Substitutions in a minibinder against a methyltransferase DNA binding domain

The target was the DNA binding domain of 6-O-methylguanine DNA methyltransferase from Corynebacterium.

Target sequence: MSSPELADRVLAIVARIPRGQVMTYGEVGAEAGCGPRQVGRIMRECGSEVAWWRVVRADGSSALAERARPHWLADGLPMRGERVDLRSLGPESPE

Starting binder sequence: SYEWLKDILRGFKNYDKEDQVEIIRFVARRARKLRKSDPKGSAAFATYAFLILKANAGSPDIAEFERIVREELA

Structure prediction before any mutation:
């Protein structure tokens, strides 16, 4: 069960991910103080308010890859197959 | 408490314009969305939207940021 403040914090972290960068669910969770499953729940409930495609699984995949792909391409993200190529990126947390 | 919003305020000028627009829109829109369900959170986001505007009054894009905040909080 996510608290209202926790959801706000997760969304704010995602809102600060610059174009051309991504974070994993685990990285967002570490910064927000929760686990990756909690991040996933919050993103399902509230994620449409932010650049949700910039949050991916640890292997660069997404359950929403079909919908995310146009956004990934527009962001200029490196791709490998149907996933973001995380090896070409270093995650950068906004401060 | 919403102290972590200070990080958004402090870092705002380091983003390029397109990302700045996304950030200020999110902050203002979240304040609007929380108005009924979480007035304390709403007030925090609104306060930080205005603090961002104040801290960035010298930005060449300030008029656009002000318009966004006004539109989202309306």
């Amino acid at each position: 069960m996510s608290s209202p403040e926790l959801a706000d914090r997760v969304l704010a972290i995602v809102a600060r991910i610059p174009r051309g960068q991504v974070m994993t669910y685990g990285e967002v969770g570490a910064e927000a103080g929760c686990g990756p499953r909690q991040v996933g729940r919050i993103m399902r409930e509230c994620g449409s308010e932010v650049a949700w495609w910039r949050v991916v699984r640890a292997d660069g995949s997404s359950a929403l890859a079909e919908r995310a792909r146009p956004h990934w391409l527009a962001d200029g993200l490196p791709m490998r197959g149907e996933r973001v190529d995380l090896r070409s990126l270093g995650p950068e947390s906004p401060e | 408490s919403y102290e972590w919003l200070k990080d958004i305020l402090r870092g705002f000028k380091n983003y390029d314009k397109e990302d700045q627009v996304e950030i200020i829109r999110f902050v203002a829109r979240r304040a609007r969305k929380l108005r009924k369900s979480d007035p304390k959170g709403s007030a925090a986001f609104a306060t930080y939207a205005f603090l961002i505007l104040k801290a960035n009054a010298g930005s060449p894009d300030i008029a656009e940021f002000e318009r966004i905040v006004r539109e989202e909080l309306a």

All structures and binding outcomes reported here were computed, not measured.

Step 1 introduced F45Y in helix 3 of the binder, where F45 lay against the target's D8. The predicted result was a much worse binder. The variant could not be placed reliably on the target. The added hydroxyl may have been hard to accommodate beside the acidic side chain.

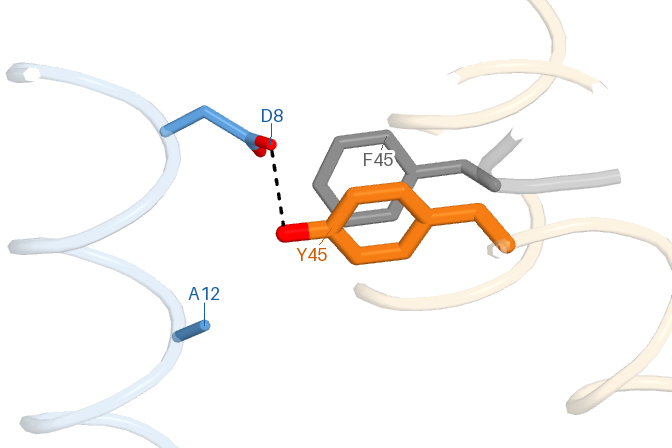
F45Y near the target's D8 and A12, with the old side chain in gray, the new one in orange and target residues in blue. These views use one predicted model apiece and draw its polar contacts as dashes; the text follows the consensus of the predictions, so the two can differ.

Step 2 made F26W in helix 2, where F26 covered a nonpolar patch formed by the target's L11, A12, A15 and V50. For this variant, binding probably deteriorated sharply. No dependable complex emerged, suggesting that the larger indole did not fit a site suited to a phenyl ring.

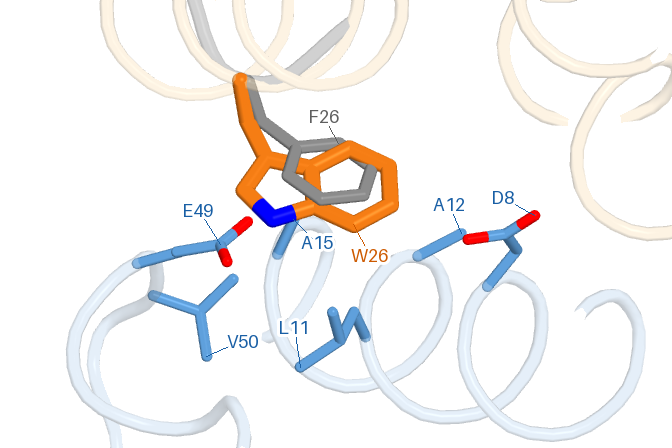
F26W laid onto the earlier pose, with the target's L11, A12, A15 and V50.

Step 3 combined Y2A and R30I. The binder's Y2, in the N-terminal loop, contacted the target's E5 and D8 and hydrogen-bonded to D8, while R30 in helix 2 formed salt bridges with the target's D8 and E49. The pair was expected to weaken the complex greatly, and the binding mode became uncertain. Both substitutions removed polar partners of D8, so either could have been responsible.

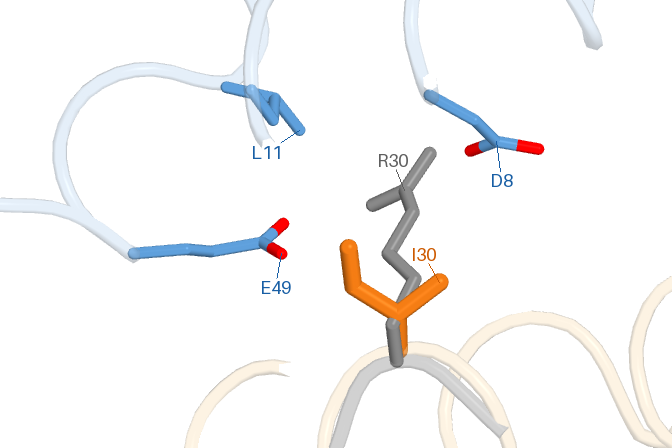
R30I laid onto the earlier pose, with the target's D8, L11 and E49.

Step 4 paired Y2K, at the same tyrosine, with W4Q. In helix 1, the binder's W4 hydrogen-bonded to the target's E5 and rested against D8, R9 and A12. Carrying both substitutions, the binder was predicted to be severely impaired relative to the incumbent, the best design so far. Its position was unresolved. Losing both aromatic rings plausibly cost too much contact surface, although their effects were not separated.

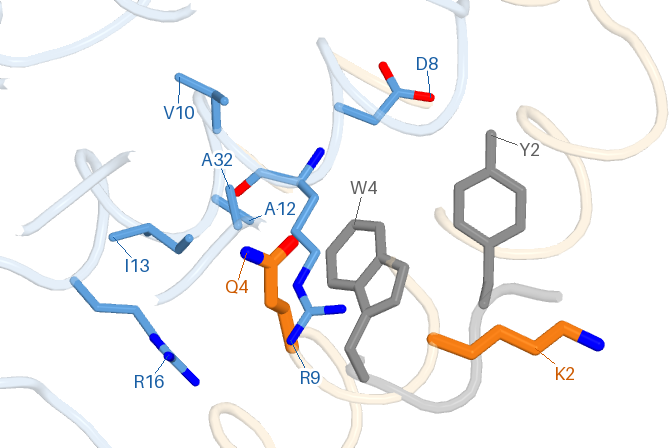
W4Q and Y2K laid onto the earlier pose, with target residues including D8, R9 and A12.

Step 5 tested D7S in helix 1, where D7 only grazed the target's R16. Once it was introduced, the design became a far weaker binder in the prediction, with no well-defined complex. So slight a contact did not explain the loss, though attraction between aspartate and arginine may have contributed.

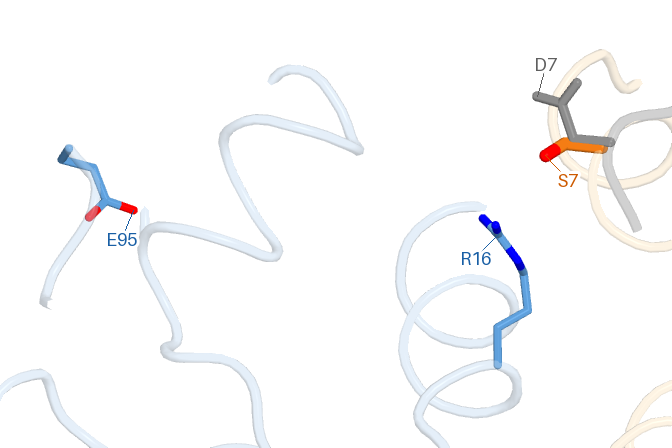
D7S with the target's R16 and E95.

Step 6 made S59N at a binder loop position with no persistent target contact. The computed outcome was a better binder, and the variant became the incumbent. N59 also stayed clear of the target, so the contacts offered no explanation. An effect on the binder's own loop was possible.

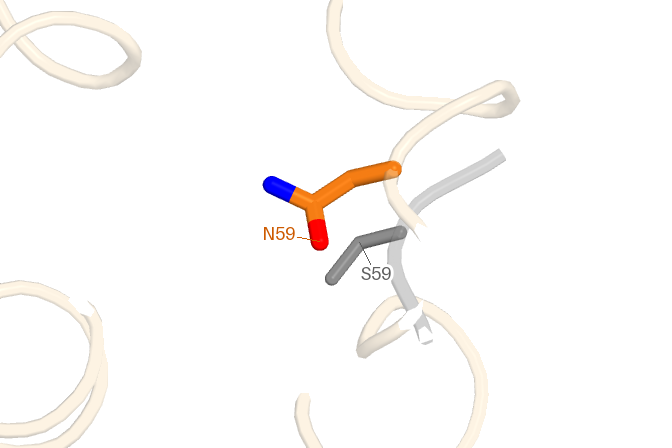
S59N, with no target residue close enough to be drawn.

Step 7 introduced K33I in helix 2, where K33 leaned against the target's E49. For the K33I variant, binding probably deteriorated substantially. The model settled on no reliable arrangement. Isoleucine lacked both the reach and the positive charge that presumably suited lysine to a neighbouring glutamate.

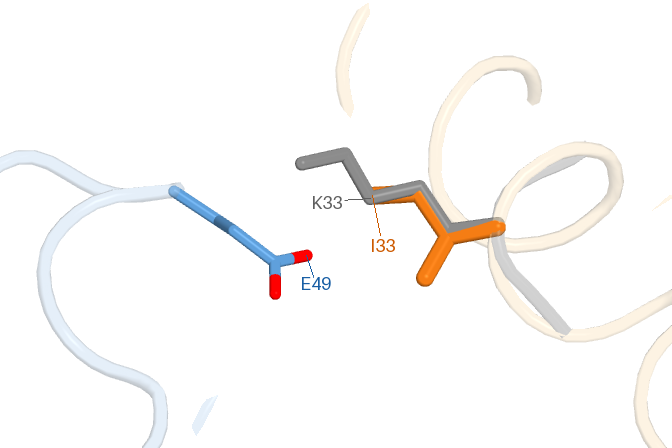
K33I laid onto the earlier pose, with the target's E49.

Step 8 exchanged isomers with I8L in helix 1, where I8 touched the target's R16. The substitution was expected to leave the complex about as strong as before, and the incumbent was retained. L8 kept the contact, and the binder's Y15 gained a hydrogen bond to the backbone of R16. Either aliphatic side chain appeared able to lie along the arginine.

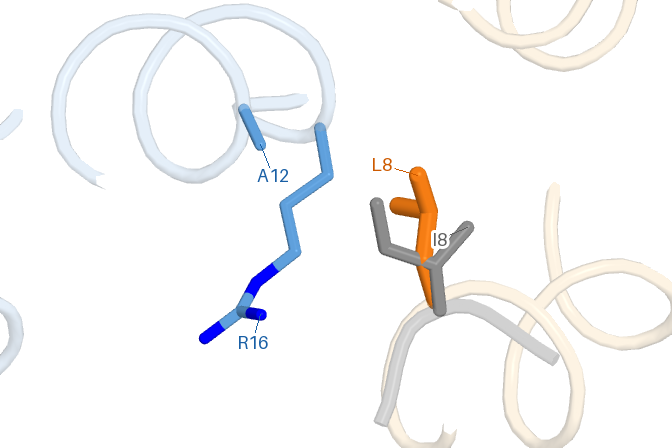
I8L with the target's A12 and R16.

Step 9 combined I8V and F26L, shrinking the binder residues that met the target's R16 and its nonpolar patch, respectively. Carrying these, the binder was heavily impaired in predicted binding and had no trustworthy placement. Smaller side chains may have left gaps at either site.

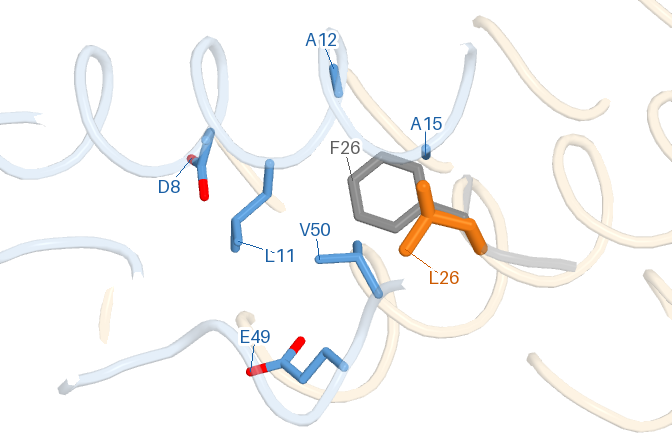
F26L laid onto the earlier pose, with the target's L11, A12, A15 and V50.

Step 10 made L9E in helix 1 and E22F in helix 2. Neither original residue held a consistent target contact in the incumbent, although E22 had formed a salt bridge with the target's R54 in the starting design. Once both were introduced, the design was modelled as a much weaker binder, without a defined pose. Direct contacts did not account for this. A charge at position 9 might have disturbed the binder's fold, or position 22 might have needed its acid.

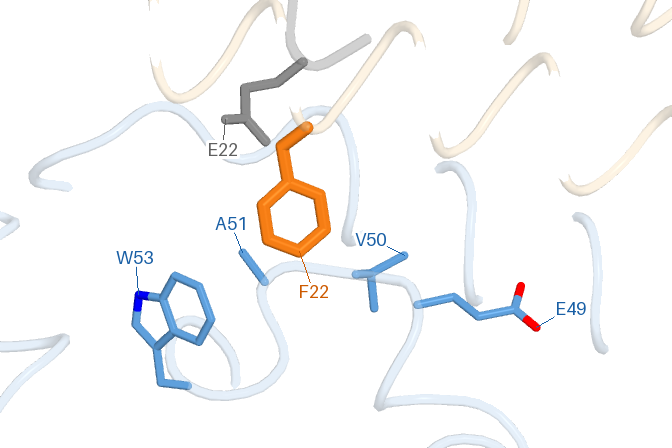
E22F with the target's E49, V50, A51 and W53.

Step 11 applied K33M to the lysine beside the target's E49. The prediction was a far worse binder, for which no reliable complex was obtained. Methionine is long and flexible like lysine but neutral, so this result and K33I together pointed to the charge as the important feature.

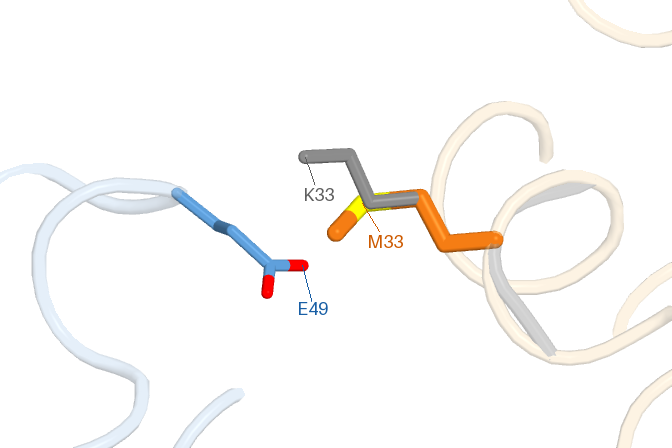
K33M laid onto the earlier pose, with the target's E49.

Step 12 tested Y2W. In the incumbent, the binder's Y2 lay against the target's E5 and D8, with a backbone hydrogen bond to E5 and a further hydrogen bond to D8. For this variant, binding probably fell steeply. Its docking was uncertain. Aromatic character alone seemed insufficient, perhaps because the indole could not reproduce the shape and hydroxyl position of tyrosine.

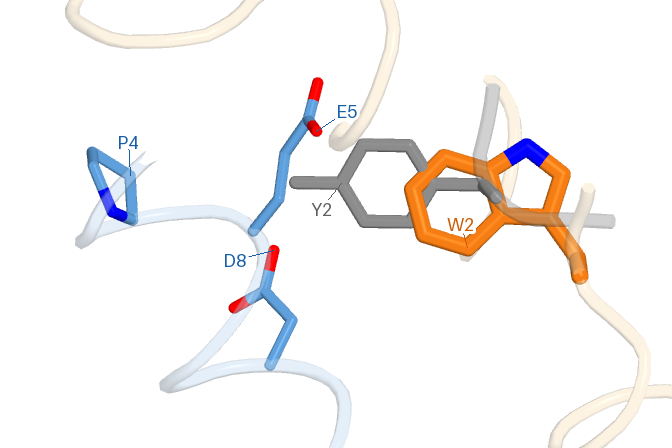
Y2W with the target's P4, E5 and D8.

Step 13 made Y2R, replacing the same contacts to the target's E5 and D8 with a basic side chain. The substitution was expected to weaken the complex markedly, and no clear binding mode remained. Complementary charge apparently could not stand in for the particular fit of tyrosine.

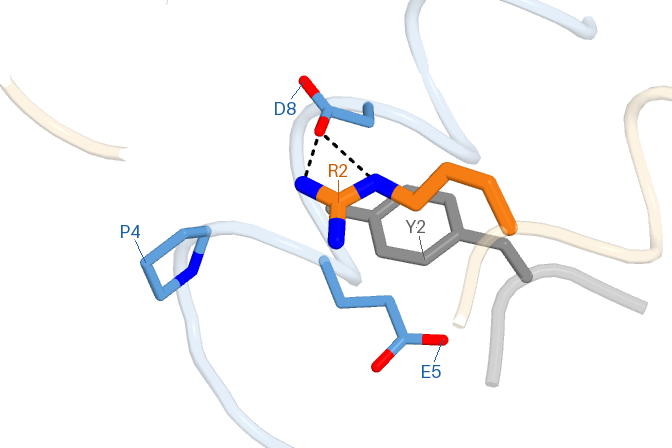
Y2R with the target's P4, E5 and D8.

Step 14 introduced F26I over the target's L11, A12, A15 and V50. Carrying it, the binder was computed to be greatly impaired relative to the incumbent. It could not be positioned with any certainty. Since both a larger ring and a smaller aliphatic group had lost ground here, the patch probably selected for shape as well as hydrophobicity.

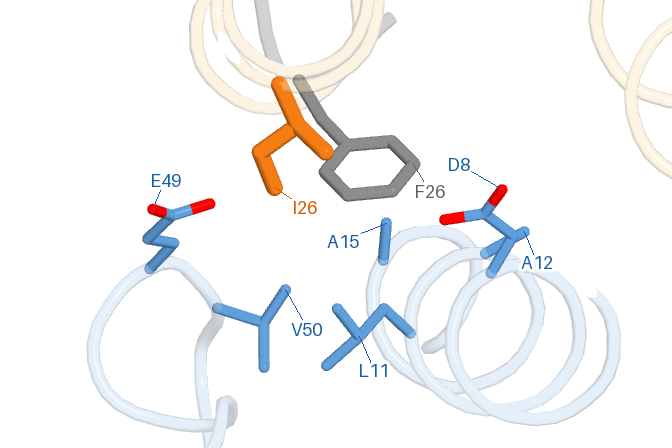
F26I with the target's L11, A12, A15 and V50.

Step 15 combined D38N and P39R. The binder's D38, in a loop, sat close to the like charge of the target's D8, whereas P39 in helix 3 had no lasting target contact. Once the pair was introduced, the design became a much tighter predicted binder and replaced the incumbent. N38 lightly brushed the target's P4 and D8, R39 made no regular contact, and the binder's E18 lost its packing against the target's R19. Relief of repulsion was a plausible cause, but the added positive charge or the removal of proline could also have helped, and neither substitution was tested alone.

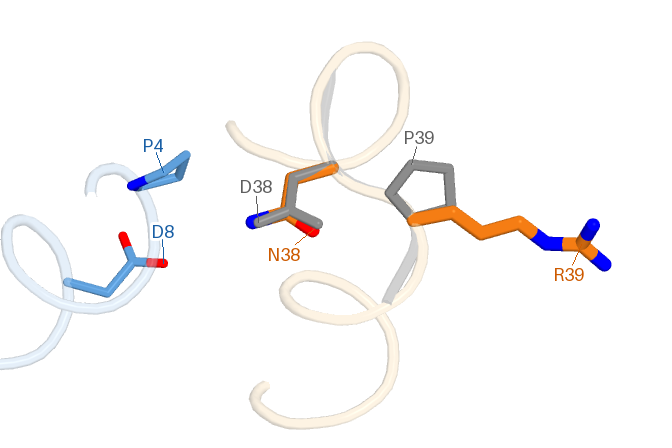
D38N and P39R with the target's P4 and D8.

Step 16 made I23A in helix 2, where I23 abutted the target's R16. The modelled result was a much worse binder with no settled pose. The truncation may have removed support for the arginine or loosened the packing between the binder's own helices.

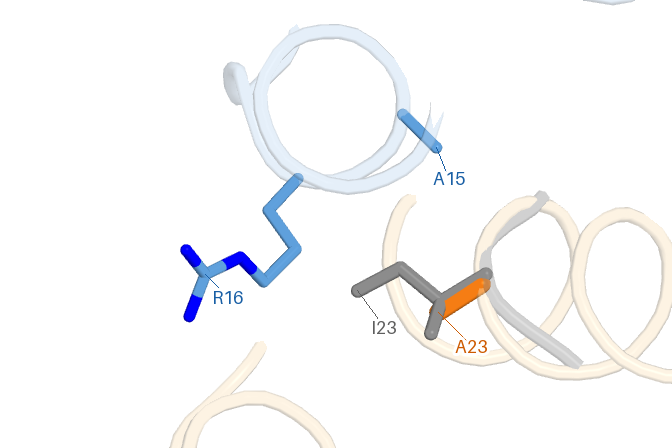
I23A laid onto the earlier pose, with the target's A15 and R16.

Step 17 paired W4I with F26D. The binder's W4 contacted the target's E5, D8, R9 and A12 and hydrogen-bonded to E5, and F26 occupied the nonpolar patch. For this variant, binding probably deteriorated drastically. The binder adopted a different pose, with I4 against the target's E27, A30 and E31 and D26 against its A58. Burying an aspartate on the original patch would likely have been costly, but the loss of the ring at position 4 may also have driven the shift.

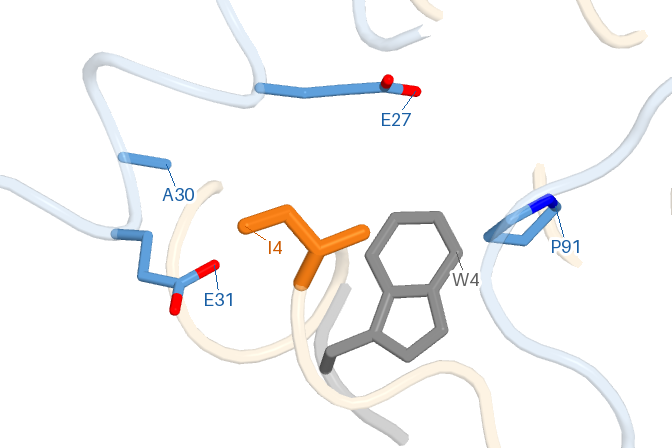
W4I with the old binder laid onto the new pose, near the target's E27, A30 and E31.

Step 18 applied W4F to the same tryptophan, which spanned the target's E5, D8, R9 and A12. It was expected to strengthen the complex, and the variant became the incumbent. F4 retained the contacts with D8, R9 and A12 but gave up E5. Elsewhere, the binder's I8 reached the target's A12, E18 regained contact with the target's R19, and D19 formed a salt bridge with that arginine. The binder's Y2 lost its backbone hydrogen bond to E5, and I23 lost contact with the target's R16. The smaller ring may have let the helices seat more favorably, making the indole hydrogen bond dispensable.

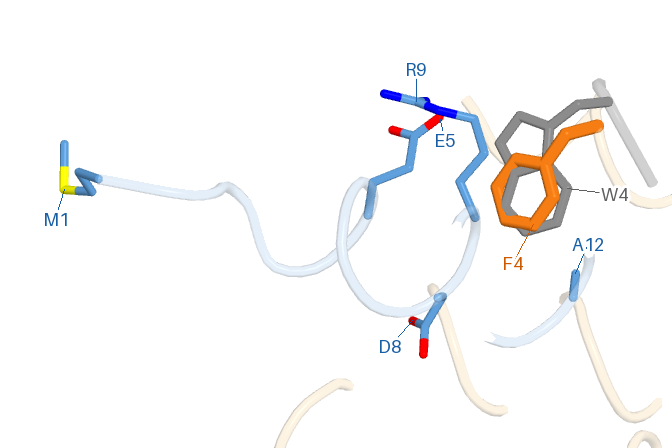
W4F with the target's E5, D8, R9 and A12.

Step 19 tested I8R, where the binder's I8 now touched the target's A12 and R16. Carrying it, the binder was strongly impaired in predicted binding, and the incumbent was retained. R8 formed a salt bridge with the target's E31 and both contact and a backbone hydrogen bond with R16, and the binder's I23 touched R16 again. However, R8 lost A12 and brought its positive charge close to that of R16. These costs probably outweighed the new polar interactions.

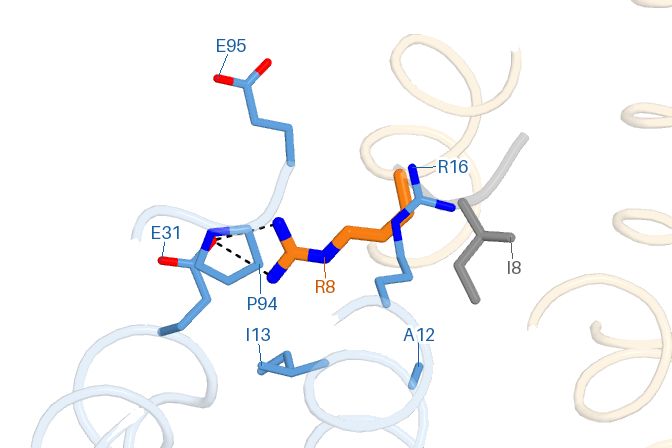
I8R with the target's A12, R16 and E31.

The best design overall came from step 18 and carried W4F, D38N, P39R and S59N. It was predicted to bind far better than the starting design, with a confidently modelled interface.

Final binder sequence: SYEFLKDILRGFKNYDKEDQVEIIRFVARRARKLRKSNRKGSAAFATYAFLILKANAGNPDIAEFERIVREELA

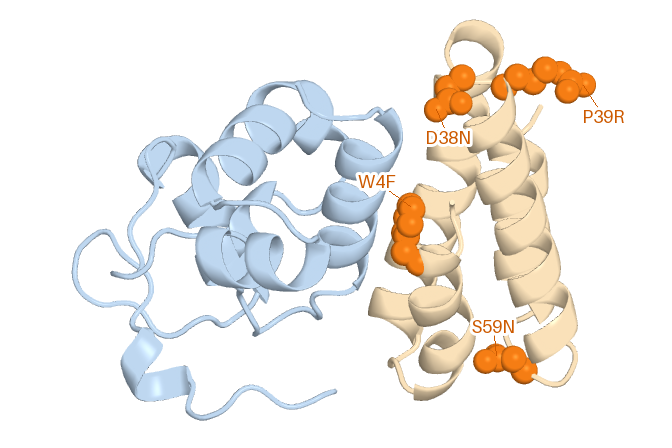
The final complex, with the target in pale blue, the binder in pale orange and the side chains that differ from the start as orange spheres.

Taken together, the predictions favored an interface built on aromatic side chains of specific size. These were phenylalanine at binder position 26 on the target's L11, A12, A15 and V50, phenylalanine at position 4 across its D8, R9 and A12, and Y2 and F45 against D8. Beside the target's R16, they favored a medium aliphatic residue at position 8 and retention of the binder's I23 and D7. The target's acidic D8 and E49 were best served by the binder's basic R30 and K33, with the neutral N38 nearby accompanied by R39, although R30, N38 and R39 were examined only in double substitutions. N59 was favored for reasons the contacts did not reveal. In the final model, the binder's D16, E18 and D19 paired with the target's R19, E22 paired with R54, and Y15 held R16 and P18, but none of these was tested alone. The predictions argued against resizing the ring at position 26, replacing Y2, adding a hydroxyl at position 45, neutralizing K33, or placing a positive charge at position 8 next to the target's R16.